Client: The target is a plastocyanin-like domain-containing protein from Actinomycetes, possibly just one domain of it: MGELTSIGYNGQPLRPPFRPVSPPEPVLVDLTALFPREPHRTGRYHPHGLQMHKVVNGTLSCWGLCEQGDWWGLVTYDISYGPKRKAVTHWVPAWTLKRT

The starting nanobody, numbered sequentially along its chain, is: QVQLVESGGGLVQPGGSLRLSCAASGFTISTYVLGWFRQDPGKEREFVAALNTIFGETAYADSVKGRFTISRDNAKNTLYLQMNNPKPEDTAVYYCARQRRPSIYLGEEYYHYWGQGTQVTVSS

The predicted pose of the binder on its target:
């Protein structure tokens, strides 16, 4: 059984690809960075639509390395949809997160 | 707009110490990889040190290991380079830089945002 080995650009050892965060850490998730809008979009506002143009509170449970060597965070947060809230858990790029 | 502004450069005696600062604005430094590079006139830019702020992990060029320390102050949104026991060959313009996306790589091509630099001169 060989050791899993990855080498960075300058020959430096790569860090393990998954790093759990325990207990889960509060974070801010910038949905506007994660899901950018087209500029100058027109049309009426739909107040009961998914509320995507905001920064939301979420929790971070893991850091992971993507196949191109960038760090991502596994987050859980709620999206408002009219009077309802729907939990989303997925990987997002690290730069869309702000730690509190 | 992302901005990086270096300060703290100047003249230092060999064996002394100097601390460089890099004030960041337009982003928070808590989820990025930041680094210090240096350049002599007419030469290519050289890697000095990097800090992955996600994990607090650091890397150093062999020529500065044990003498220089990269650190940050999250409250001030500022990156530092503590230069202890500087040598005449450490004379250069020092640049603060941030990777576009935090990655495991150290190469200059992964840094997109750069400061204007601060001169450090180590007298002989």
């Amino acid at each position: 059984m060989g050791e899993l080995t990855s080498i960075g650009y300058n020959g430096q050892p790569l860090r393990p690809p998954f790093r759990p965060v325990s207990p889960p850490e509060p974070v801010l998730v910038d949905l506007t960075a994660l899901f950018p809008r087209e500029p100058h979009r027109t049309g009426r506002y739909h107040p009961h639509g998914l509320q995507m143009h905001k920064v939301v509170n979420g929790t971070l449970s893991c850091w992971g390395l993507c196949e191109q060597g960038d760090w991502w965070g596994l987050v859980t947060y709620d999206i408002s949809y009219g009077p309802k809230r729907k939990a989303v858990t997925h990987w997002v790029p690290a730069w869309t997160l702000k730690r509190t | 707009q992302v901005q990086l502004v270096e300060s703290g450069g100047g003249l230092v005696q060999p064996g002394g110490s100097l601390r460089l600062s890099c004030a960041a604005s337009g982003f928070t430094i808590s989820t990025y990889v930041l680094g210090w590079f240096r350049q002599d006139p007419g030469k290519e830019r050289e890697f000095v040190a990097a800090l992955n702020t996600i994990f607090g992990e650091t890397a150093y060029a062999d020529s500065v290991k044990g003498r220089f320390t990269i650190s940050r102050d999250n409250a001030k949104n500022t990156l530092y380079l503590q230069m202890n026991n500087p040598k005449p060959e450490d004379t250069a313009v020092y640049y603060c830089a941030r990777q576009r996306r935090p990655s495991i790589y150290l190469g200059e091509e992964y840094y997109h945002y750069w400061g204007q630099g601060t001169q450090v001169t180590v007298s002989s």

Consultant: Every structure and outcome here is a model's prediction, not a laboratory measurement.

Client: Does L106F+Y110R make the binder stick better? In CDR3, L106 rests against the target's Q12, while Y110 has no lasting contact.

Consultant: No, predicted binding gets worse. The variant has no reliable pose, so I cannot tell which mutation is responsible.

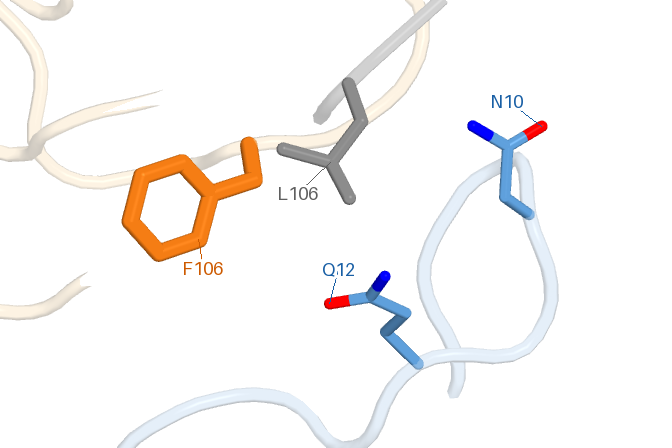
L106F near target N10 and Q12, overlaid on the earlier pose, with the old side chain gray, the new one orange and target residues blue. These views use one predicted model apiece and draw its polar contacts as dashes; the text goes by what most predictions agree on, which may be fewer bonds.

Client: Is E57G+L106S an upgrade or a downgrade? E57, in CDR2, forms salt bridges with the target's R15 and R19, and L106 meets its Q12.

Consultant: A predicted downgrade, with an uncertain placement. Glycine cannot pair with those arginines, a plausible cost, though serine also removes the leucine's bulk.

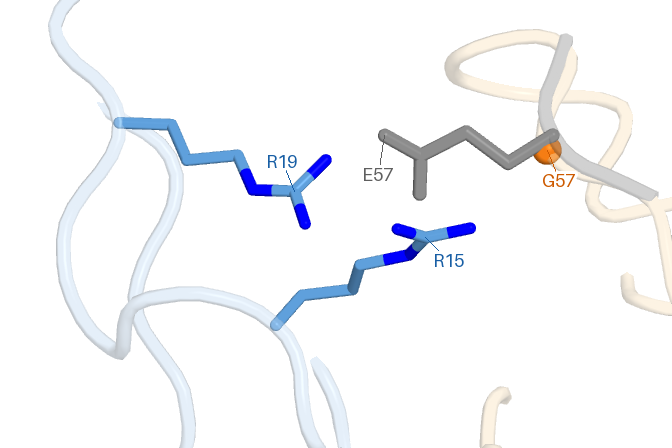
E57G overlaid on the earlier pose, beside target R15 and R19.

Client: If we introduce T28V+F55R, should we expect improvement? T28 in CDR1 only grazes the target's K98, while F55 in CDR2 lies against its R19, W63 and W71.

Consultant: No, expect a large decline, with no dependable pose. I suspect F55R, which trades an aromatic ring suited to tryptophans for a positive charge near the target's R19.

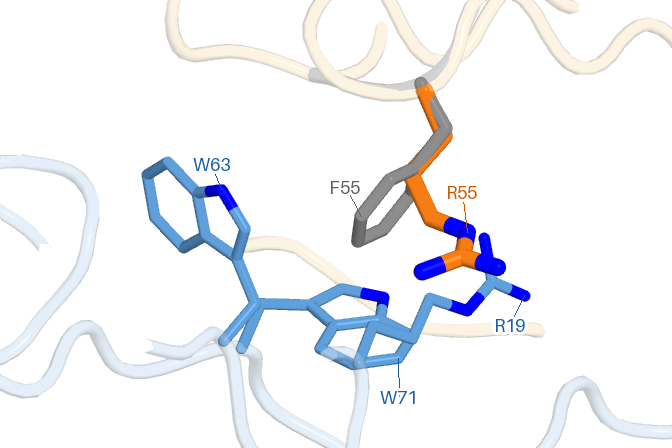
F55R overlaid on the earlier pose, among target R19, W63 and W71.

Client: Does I104M+Y105G help? In CDR3, I104 touches the target's L14, L65, G69 and W71, with a backbone hydrogen bond to G69. Y105 covers target Y9, Q68 and G69.

Consultant: No, modelled binding weakens and the pose becomes doubtful. Glycine removes a broad ring and loosens the loop, which may matter, but methionine could contribute too.

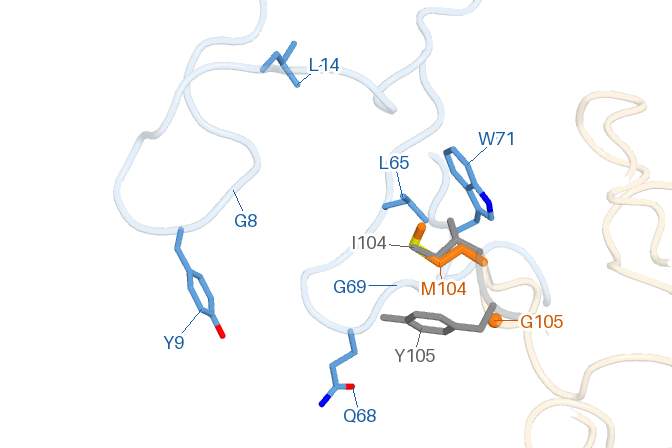
I104M+Y105G with target Y9, L14, L65, Q68, G69 and W71.

Client: Is Y32D+I104Q a step up or down? Y32 in CDR1 leans on the target's W95, and I104 sits against its L14, L65, G69 and W71.

Consultant: A predicted step up, making this the current lead. D32 has no stable contact. Q104 keeps target L14, L65 and the backbone bond to G69, but leaves W71. Elsewhere, the binder's S30 and T31 gain hydrogen bonds to the target backbone at R99 and A94 respectively, and framework F47 meets target Y9. The binder may simply seat better, though neither mutation can take sole credit.

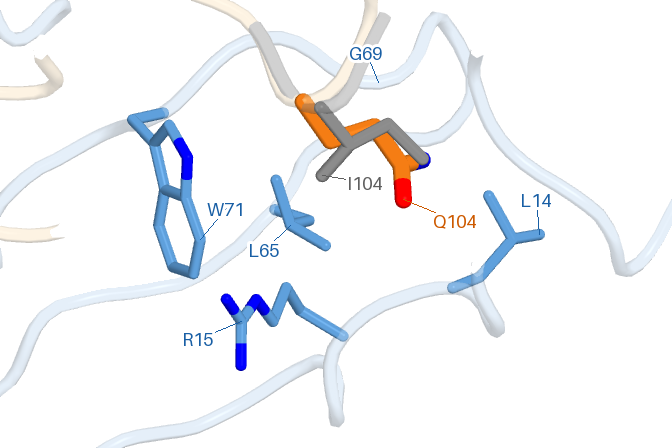
I104Q with target L14, L65, G69 and W71.

Client: Should we expect a gain from E57W+P102Y? E57 pairs with the target's R15 and R19. P102, in CDR3, touches target A94 and W95 and bonds backbone to backbone with W71.

Consultant: No, expect a steep decline, without a trustworthy pose. Tryptophan gives up the negative charge, and tyrosine replaces a compact residue that restrains the loop. Either could be costly.

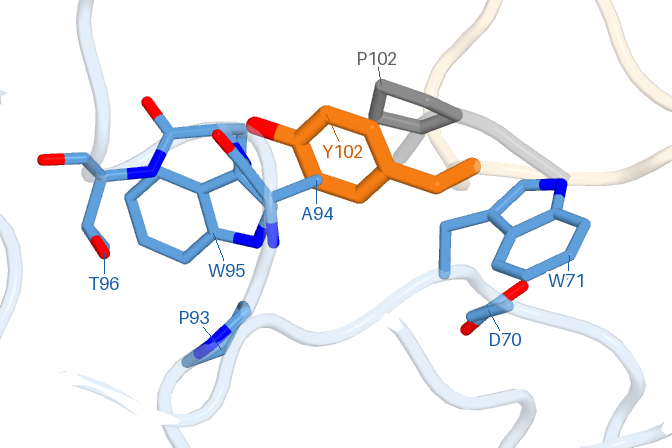
P102Y overlaid on the earlier pose, near target W71, A94 and W95.

Client: Does F55P+R101I tighten binding? F55 contacts the target's R19, W63 and W71. R101, in CDR3, rests on target W95 and forms a salt bridge with D70.

Consultant: No, computed binding is much worse, and the placement is unresolved. Proline removes the aromatic surface and may distort CDR2, while isoleucine cannot form the salt bridge.

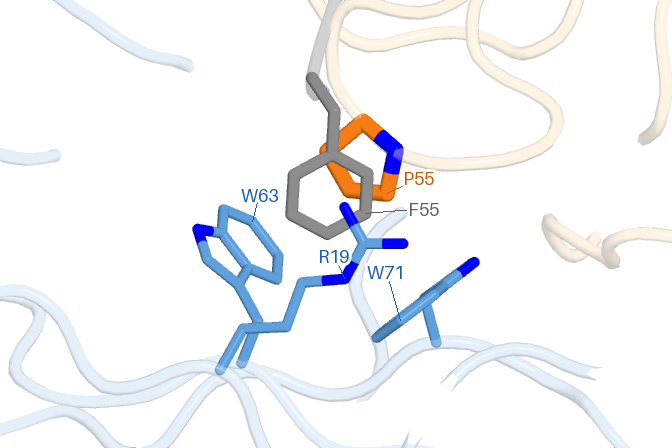
F55P overlaid on the earlier pose, beside target R19, W63 and W71.

Client: Is I54R+F55Q an upgrade or a downgrade? Both CDR2 residues lie on the target's W63 and W71. F55 also reaches target R19, and I54's backbone bonds to R99.

Consultant: A large predicted downgrade, with no convincing pose. Polar side chains probably cover the tryptophans poorly, and arginine adds positive charge to an already basic neighbourhood.

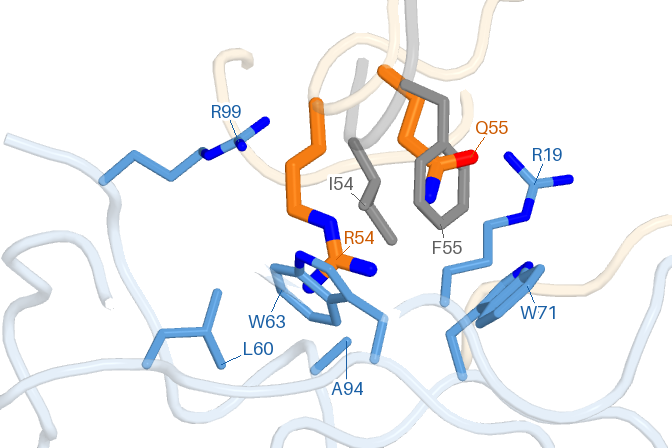
I54R+F55Q overlaid on the earlier pose, with target R19, W63, W71 and R99.

Client: Would R101G+P102I improve things? R101 engages the target's D70 and W95, while P102 meets its A94, W95 and the W71 backbone.

Consultant: No, expect a large decline, and the model cannot place this variant with confidence. Adding glycine while removing proline may leave CDR3 too flexible, on top of losing the arginine's contacts.

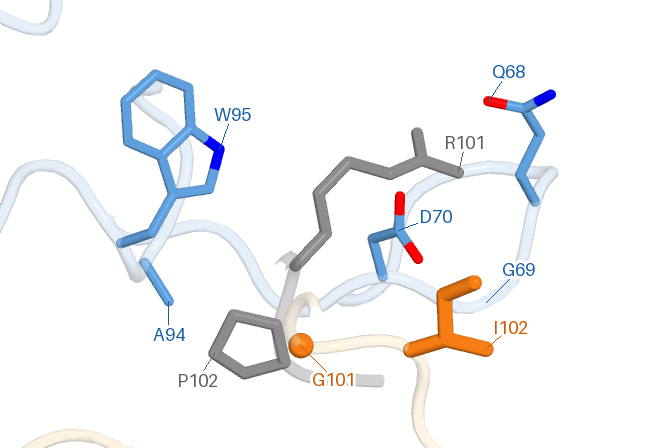
R101G+P102I overlaid on the earlier pose, near target D70, A94 and W95.

Client: Does S30D+Y110R make it stick better? S30 in CDR1 hydrogen-bonds to the backbone of target R99, and Y110 has no regular partner.

Consultant: Yes, predicted binding improves, and this becomes the current lead. D30 keeps that bond, touches target K98, and adds a salt bridge and a bond from its own backbone to R99. The binder's T53 backbone also bonds to R99. R110 bonds to the target's Q68 backbone and pairs with D70, which the binder's R101 releases.

Matching charges probably help, though I cannot separate the two mutations. Y110R also appears in the weaker variant with L106F, so it is no guarantee of a gain.

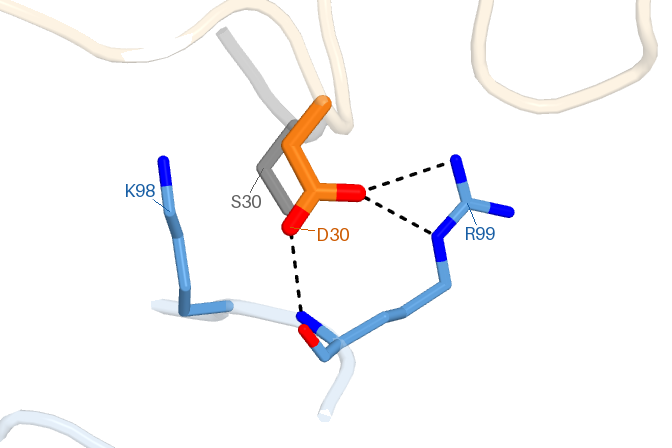
S30D beside target K98 and R99.

Client: Is L106F+E108I an upgrade or a downgrade? L106 now only brushes the target's Y9 and Q12, and E108, also in CDR3, has no persistent contact.

Consultant: Neither; the prediction is a sideways move, so the current lead stays. The pose shifts, but neither new residue settles against the target, which may explain why the extra hydrophobic surface brings nothing.

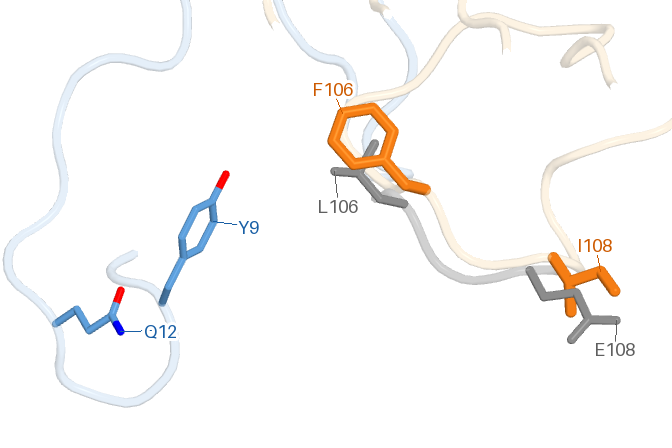
L106F+E108I with target Y9 and Q12.

Client: If we introduce S103N+Q104V, should binding improve? S103 hydrogen-bonds to the target's G69 backbone. Q104 does so through its own backbone, and touches target L14, L65 and G69.

Consultant: No, expect a large decline. N103 actually adds hydrogen bonds to target Q68 and D70, and V104 keeps its backbone bond. But V104 loses target L14, and the binder's T31, Y105 and R110 lose contacts with target R99, G69 and Q68 respectively. Valine may be too short, or asparagine may displace its neighbours. Extra hydrogen bonds need not mean a better fit.

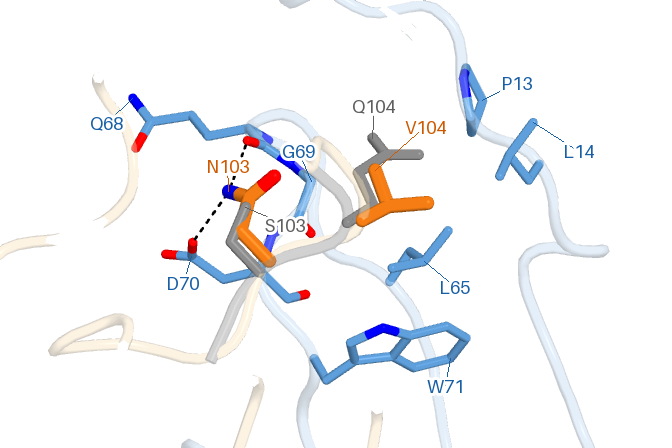
S103N+Q104V with target L14, L65, Q68, G69 and D70.

Client: Does T31I+Y111F strengthen binding? T31 touches the target's W63 and R99 and hydrogen-bonds to its backbone at A94 and L97. Y111, in CDR3, has no consistent contact.

Consultant: Yes, modelled binding improves, giving us a new current lead. I31 gives up the hydrogen bonds but nestles against target W63, A94, L97, K98 and R99, while F111 remains unengaged. Better nonpolar filling at 31 is the likely reason, although an indirect effect of F111 is possible.

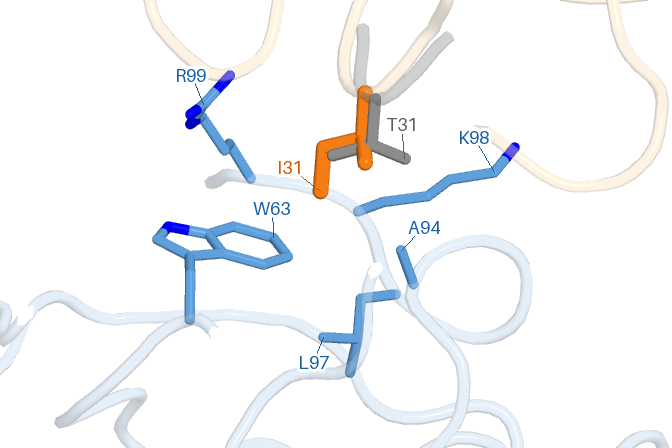
T31I among target W63, A94, L97, K98 and R99.

Client: Is T53S+P102R a step up or down? Both residues hydrogen-bond through their backbones, T53 in CDR2 to target R99 and P102 to target W71.

Consultant: A predicted step down. Both bonds survive, and R102 adds contact with target A94 and W95. The binder's R101 moves from target W95 to D70, and its Y105 reaches target L14. These contacts do not clearly explain the decline, though losing proline's rigidity might.

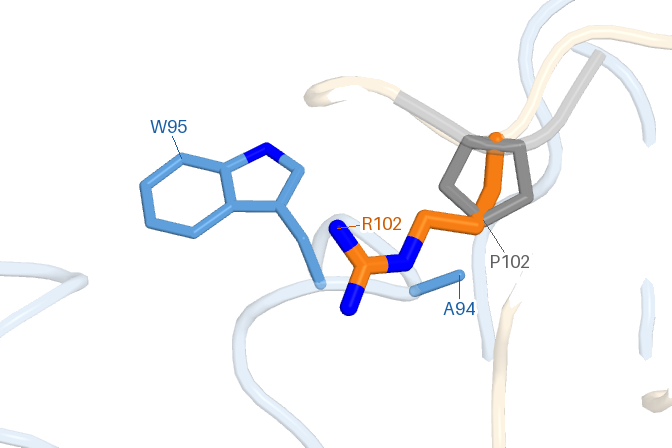
P102R beside target A94 and W95.

Client: Should we expect improvement from F55W+L106R? F55 still sits against the target's R19, W63 and W71, and L106 just skims its Y9.

Consultant: No, expect a sharp decline, with no credible pose. Tryptophan is aromatic but may be too large here. The new positive charge at 106 could also be responsible.

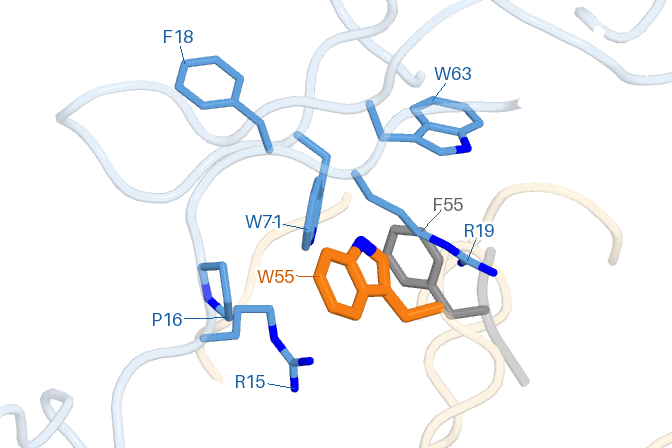
F55W overlaid on the earlier pose, with target R19, W63 and W71.

Client: Does D30S+I31T make the binder stick better? D30 holds the target's R99 through a salt bridge and hydrogen bonds, while I31 contacts its W63, A94 and L97 through R99.

Consultant: No, predicted binding is far worse. The restored starting residues hydrogen-bond to the target backbone, S30 at R99 and T31 at A94 and L97, and the binder's Y105 picks up target L14. However, the salt bridge and the isoleucine's packing disappear. Since R110 and F111 remain, this shows the value of D30 and I31 as a pair in the model.

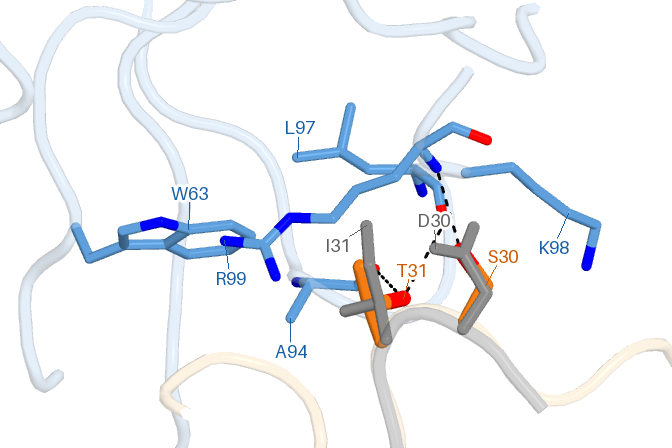
D30S+I31T with target W63, A94, L97, K98 and R99.

Client: Which design is best overall, and what does this target want?

Consultant: The best carries S30D+T31I+Y32D+I104Q+Y110R+Y111F, with a confidently modelled interface and predicted binding far better than at the start. Its sequence is: QVQLVESGGGLVQPGGSLRLSCAASGFTIDIDVLGWFRQDPGKEREFVAALNTIFGETAYADSVKGRFTISRDNAKNTLYLQMNNPKPEDTAVYYCARQRRPSQYLGEERFHYWGQGTQVTVSS

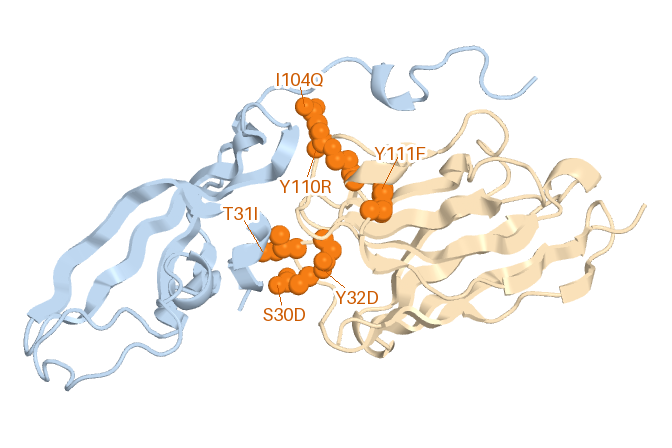
The whole final complex, with the target pale blue, the binder pale orange and side chains that differ from the start as orange spheres.

Consultant: In CDR1, the predictions favor an acidic residue at 30 facing the target's R99, together with a branched nonpolar residue at 31 against its W63 and the stretch from A94 to R99. In CDR2, they favor hydrophobic I54 and F55 over the target's tryptophans, and acidic E57 by its R19. Every variant replacing F55 fares far worse, although each carries a second mutation.

In CDR3, they favor keeping R101 on target W95 and P102 bonded to the W71 backbone. Small S103, a longer side chain such as Q104, and aromatic Y105 sit around target G69, with positive R110 facing target D70.

The predictions argue against making the CDR2 pair polar, removing the charge at 57, replacing the proline at 102, or trading the CDR1 salt bridge and packing for hydrogen bonds alone. Extra hydrophobic surface at 106 and 108 brings no computed benefit.